# Minibinder variants against dihydroneopterin aldolase

The target was dihydroneopterin aldolase from Haemophilus influenzae.

Target sequence: MDRVFIEELTVFAQIGVYDWEQQIKQKLVFDLEMAWDCKQAAETDDVVYCLNYAEVSQAIIDYVESKPFLLIERVAYEVADLLESRYQLQGLKIKLSKPKAVAQARNVGVLIVRGCLK

Starting binder sequence: HLSPAQRRRQTQIQVIDLFYDKENALLLESAAAVARYTNEEIKRKARARVAGWLESARGKGLTEKQLDALRKNFEHQLKPFLAQARRRLAQ

Modelled complex:
Amino acid sequence: MDRVFIEELTVFAQIGVYDWEQQIKQKLVFDLEMAWDCKQAAETDDVVYCLNYAEVSQAIIDYVESKPFLLIERVAYEVADLLESRYQLQGLKIKLSKPKAVAQARNVGVLIVRGCLK
Amino acid sequence: HLSPAQRRRQTQIQVIDLFYDKENALLLESAAAVARYTNEEIKRKARARVAGWLESARGKGLTEKQLDALRKNFEHQLKPFLAQARRRLAQ
């Protein structure tokens, strides 16, 4: 199945269960795959048939940076809900990372899978 | 084109992001130091380094609330990091 993807989309968010974490912005990194049939865009060479990855990227940034969160699981689920409803996606995968959260680990995060990409 | 306020926020974000790298590296360095130094020696040295970094960050425009958050983020982790390192050394 064709997919549109976005790698290492970086946002800075109020995130964390400790009260001091809510006083600063922390890096979160998104890697996304979105089920999207690219055939019509490819056949027509017409941008109207594309999933606009620039608009998707900005929607994620705006949403996540608009309000505080406690858990990255909640961020990932709310972003998945946003994208599914706004772009009528039949499936998506979201990897949401908090790369500096555990000094001993190169990366930590959650991987959320929805719809036909399960 | 960023406004002066937007430029200040971008600088704060960048300074904070780099500060996390410095703190994480210092936590790992401090854990390694348990083989040679007492916890009090390690804490004193680590706290002095963080204090210097916080002063530099203040000069770059971080607020006292932001500086306090960075300090608390480090302090919350330091004692558990040293305790874990001591347990591993004893094995």

Binding was judged from predicted structures, so structures and outcomes alike were computed rather than measured.

## The target loop at Ala103 and Gln104

What L28I did to predicted binding was leave it about as it was. Leucine and its isomer isoleucine both rested against target Ala103 and Gln104 from the binder's first helix. A hydrogen bond from binder Gln84 to target Gln104 disappeared at no evident cost. The starting design remained the reference, the best so far and the basis for the next variant.

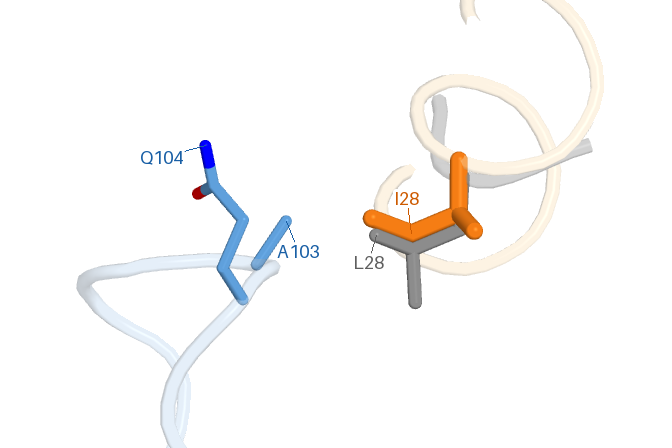
L28I beside target Ala103 and Gln104, with the old side chain gray, the new one orange and target residues blue. Dashes in these pictures mark polar contacts in a single prediction; the description keeps to bonds found in a majority of the models.

When the binder carried N73Q and F81I, both in its third helix, its predicted affinity fell. Binder Gln73 gained a hydrogen bond to target Trp20, while Ile81 kept the phenylalanine's contact with target Gln104 but not with Ala103. The lost packing may have outweighed the new bond, although the pair left the cause open.

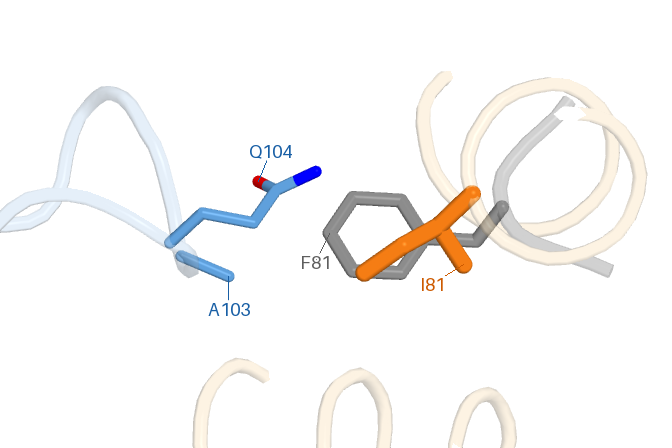
F81I with target Ala103 and Gln104.

## Around target Trp20 and Ile24

Our model suggested that N73V with H76D greatly hindered recognition of the target. Both new side chains touched target Trp20, but Asp76 lacked the hydrogen bond and packing that histidine had made with target Tyr18. Binder Asp17 also lost target Phe12 and Lys27, and binder Tyr20 its packing against target Gln26. Replacing a ring with a short carboxylate may have unsettled the wider interface, though valine could have contributed.

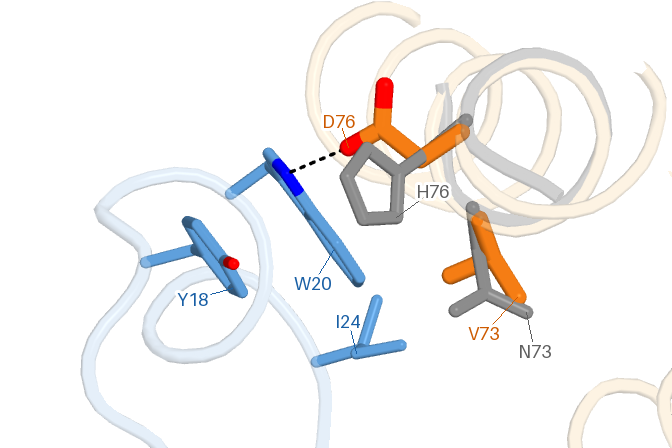
H76D and N73V with target Tyr18, Trp20 and Ile24.

The effect of K72R on predicted binding was to strengthen it slightly. Arginine lay against target Trp20 as lysine had, and added a salt bridge to target Asp19, plausibly through the longer reach of its guanidinium group. This variant became the reference.

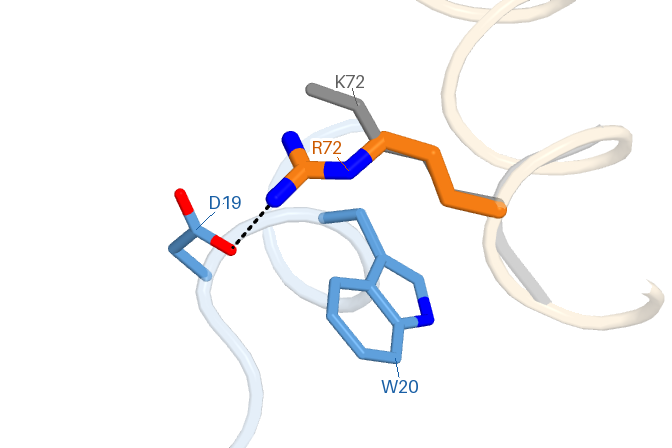
K72R beside target Asp19 and Trp20.

With Y20M in the first helix, modelled affinity held steady. Binder Tyr20 had touched target Ile24, Gln26 and Lys100 and hydrogen-bonded to Gln26. Methionine kept only the packing against Gln26, and binder Ala69 lost touch with target Ile24. The tyrosine's contacts apparently added little overall, and the reference was unchanged.

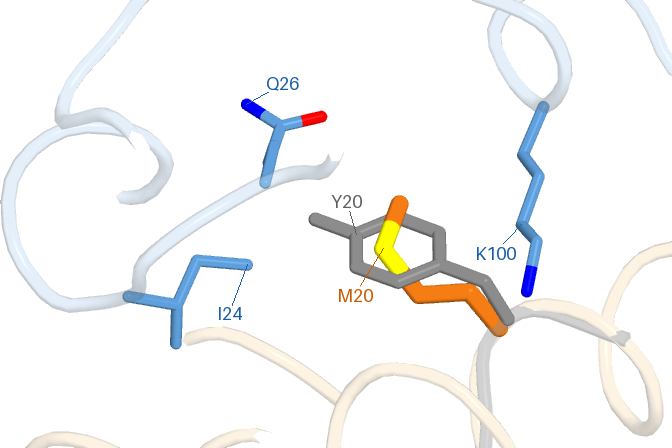
Y20M with target Ile24, Gln26 and Lys100.

The model indicated that R72L had little effect on recognition. Leucine gave up the salt bridge to target Asp19 but still met target Trp20. A nonpolar surface against the indole ring seemed to serve about as well, though the reference kept arginine.

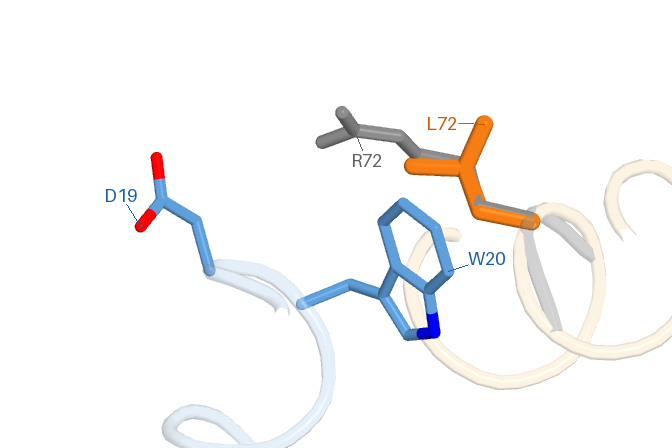
R72L next to target Asp19 and Trp20.

Together, D17E and A69W weakened predicted binding severely. Binder Asp17 had formed salt bridges with target Lys27 and Lys100, while binder Ala69 had sat against target Trp20 and Ile24. The variant could not be placed reliably, so its contacts were unknown. A longer acid or a bulky indole could each have spoiled a close fit.

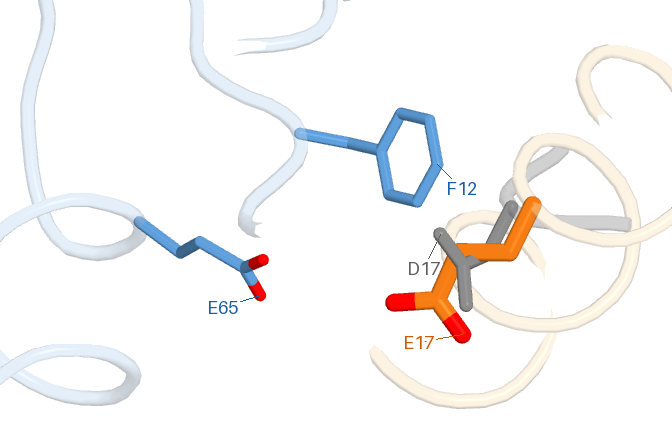
D17E with target Phe12 and Glu65, the old binder overlaid on the new pose.

When the binder carried A69V alone, its expected affinity fell sharply. Valine retained target Trp20 and Ile24 and reached Gln23, which also gained a hydrogen bond from binder Lys65. However, binder Ile16, Asp17 and Tyr20 lost packing against target Ile24, Phe12 and Gln26, respectively, and binder Arg9 came near the like charge of target Lys25. The branched side chain probably shifted the binder enough to disturb its first helix.

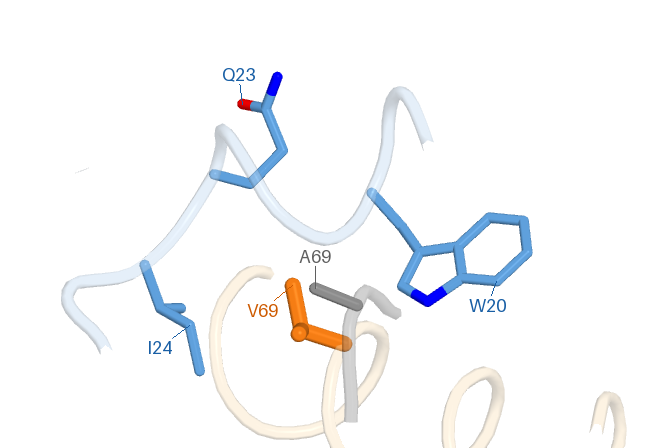
A69V among target Trp20, Gln23 and Ile24.

Our model suggested that R72I with F81E badly impaired recognition. Binder Arg72 had engaged target Asp19 and Trp20, and binder Phe81 target Ala103 and Gln104, but no dependable arrangement emerged for the variant. Putting a charge where an aromatic ring had packed may have been costly, though neither mutation was tested alone.

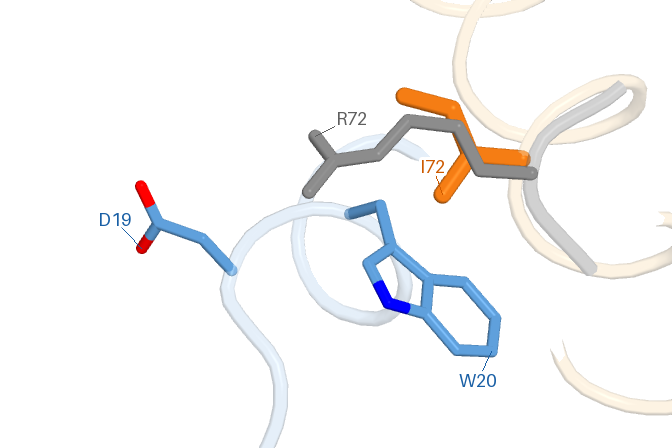
R72I with target Asp19 and Trp20.

## Target Phe12, Lys25 and their neighbours

What I16W and L27W did to predicted binding was weaken it greatly. In the first helix, Ile16 had rested on target Ile24, and Leu27 had only grazed target Ala103. The variant's placement was too uncertain to interpret. One or both tryptophans may have been too large for the helix to lie against the target.

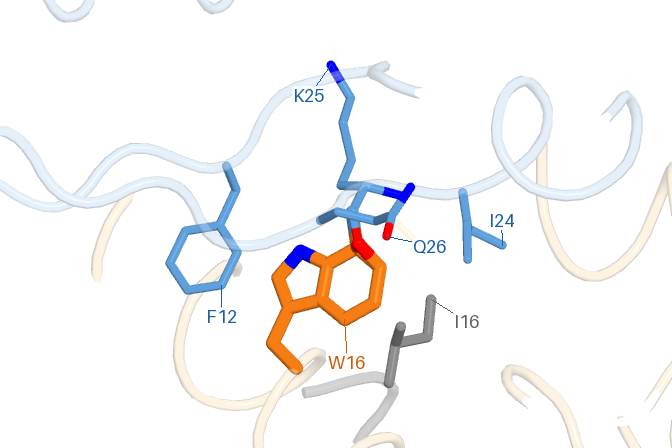
I16W with target Phe12, Ile24, Lys25 and Gln26.

With I13V, the binder's computed affinity fell. In the reference, Ile13 spanned target Phe12 and Lys25, whereas valine reached only Phe12. Isoleucine's extra carbon probably supplied useful packing against the lysine.

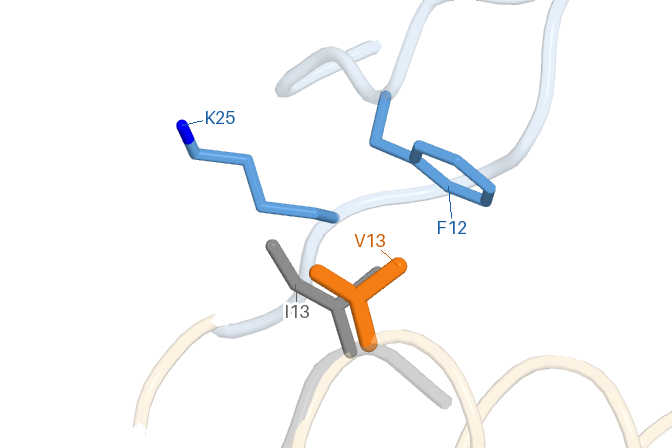
I13V beside target Phe12 and Lys25.

The model suggested that R9E with F81I enhanced recognition. Binder Arg9 had lacked a stable partner, whereas Glu9 formed a salt bridge with target Lys25. Binder Ile81 again kept target Gln104 and lost Ala103, which binder Leu27 now contacted. Since F81I had appeared in an earlier unfavorable pair, the charge reversal was the likelier source of the gain, but it was never isolated. Both mutations joined K72R in the reference.

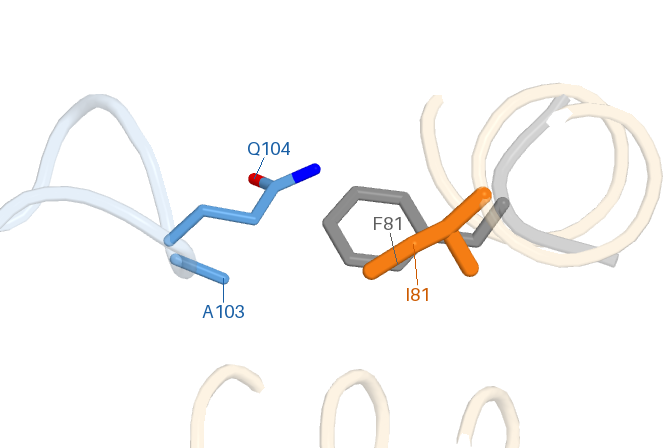
F81I beside target Ala103 and Gln104.

## Around target Gln26 and Lys100

I16T and Y20F together left predicted binding much as it was. Binder Thr16 only brushed target Ile24 and Lys25, and binder Ala69 lost its contact with Ile24. Binder Phe20 preserved the ring's packing but had no hydroxyl to bond with target Gln26. Neither that bond nor full packing at position 16 appeared essential, and the reference stood.

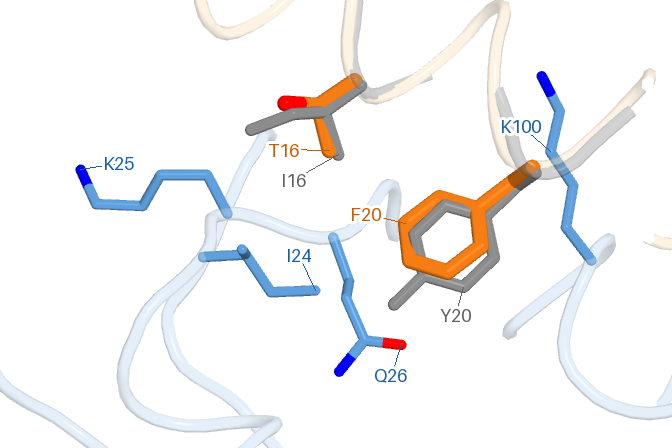
Y20F and I16T with target Ile24, Lys25, Gln26 and Lys100.

When the binder carried Q77M, its expected affinity held steady. This third-helix glutamine had only skimmed target Ala101 and Ala103, and methionine added an equally faint contact with target Val102. The nonpolar side chain presumably buried too little surface to matter, and it was not retained.

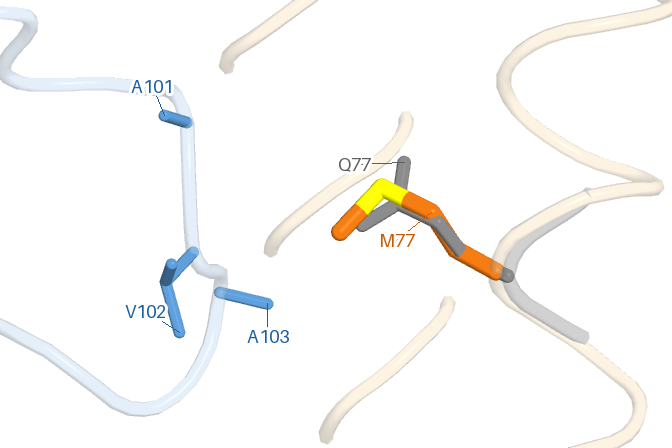
Q77M near target Ala101, Val102 and Ala103.

Our model indicated that Y20K with A69G strongly hindered recognition. Binder Lys20 kept target Gln26 and Lys100 but lost Ile24, while Gly69 lost target Ile24 and scarcely reached Trp20. New contacts from binder Leu70 to target Ile24 and from binder Asn73 to target Trp20 did not compensate. Repulsion between the lysines, glycine's tendency to loosen a helix, or both could have been responsible.

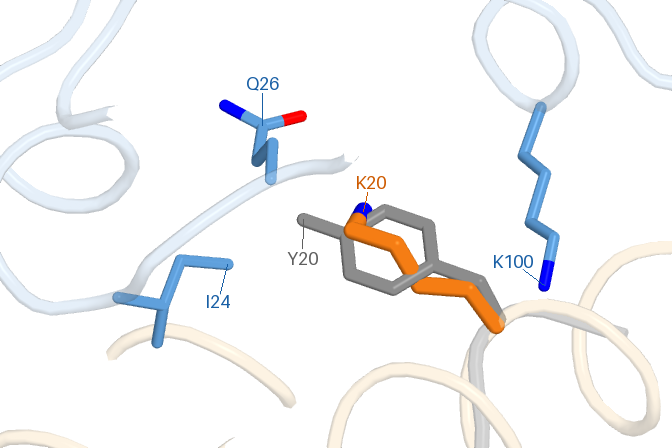
Y20K with target Ile24, Gln26 and Lys100.

The effect of D17E alone was to weaken predicted binding sharply. Glutamate still touched target Phe12, but lost the aspartate's salt bridges to target Lys27 and Lys100 and its backbone hydrogen bond with Lys100. Binder Tyr20 also came away from target Gln26 and Lys100. With the charge unchanged, the extra methylene most likely put the carboxylate out of position.

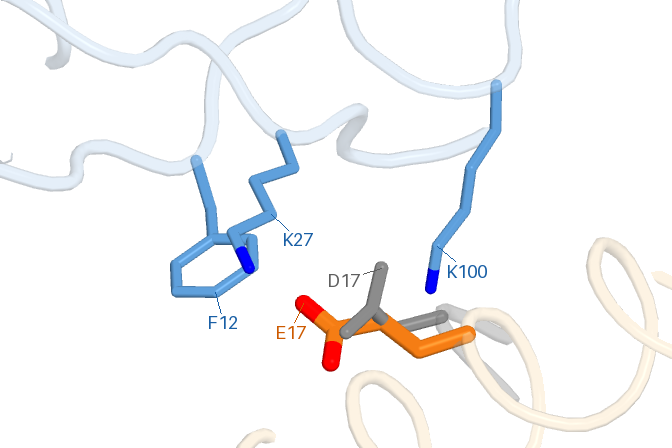
D17E with target Phe12, Lys27 and Lys100.

With Y20L, modelled affinity rose slightly. Leucine made only glancing contact with target Gln26 and Lys100, giving up the tyrosine's packing and hydrogen bond, and binder Ala69 lost target Ile24. The contacts did not explain the gain. This variant became the reference.

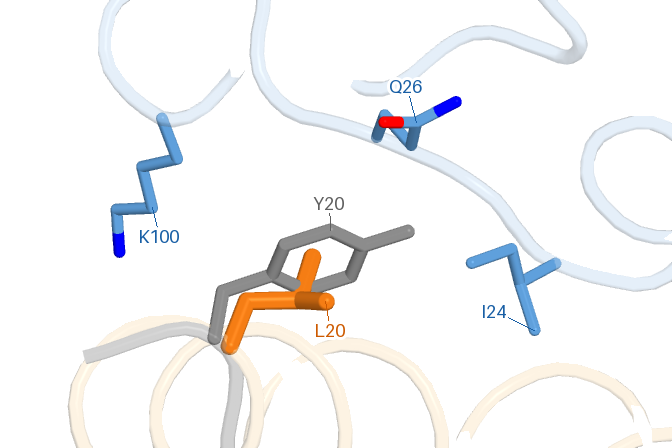
Y20L beside target Ile24, Gln26 and Lys100.

## The whole interface

The best design overall carried R9E, Y20L, K72R and F81I. Its predicted binding was far better than that of the start, and its interface was modelled with confidence.

Final binder sequence: HLSPAQRREQTQIQVIDLFLDKENALLLESAAAVARYTNEEIKRKARARVAGWLESARGKGLTEKQLDALRRNFEHQLKPILAQARRRLAQ

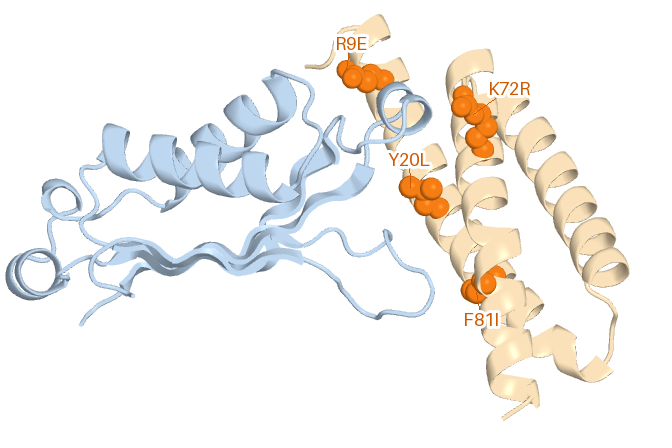
The final complex, with the target pale blue, the binder pale orange and the side chains changed by R9E, Y20L, K72R and F81I as orange spheres.

On the binder's first helix, the predictions favored aspartate at 17 to pair with target Lys27 and Lys100, isoleucine at 13 to cover target Phe12 and Lys25, and probably an acid at 9 facing that same Lys25. Position 20 accepted several hydrophobic side chains, with leucine slightly ahead. Binder Asp21 and Asn24 also engaged target Lys100 but were never varied.

On the third helix, they favored a small alanine at 69 and either arginine or leucine at 72, both positions lying against target Trp20. Histidine at 76, bonded to target Tyr18, looked worth keeping, although it was replaced only in a pair. The target's Ala103 and Gln104 were covered by nonpolar binder side chains at 27, 28 and 81.

The clearest changes to avoid were small ones: lengthening binder Asp17, enlarging Ala69 or shortening Ile13. The predictions also strongly disfavored the paired mutations that brought in Asp76, Glu81, Lys20 with Gly69, or tryptophans at 16 and 27, without showing which member of each pair did the harm.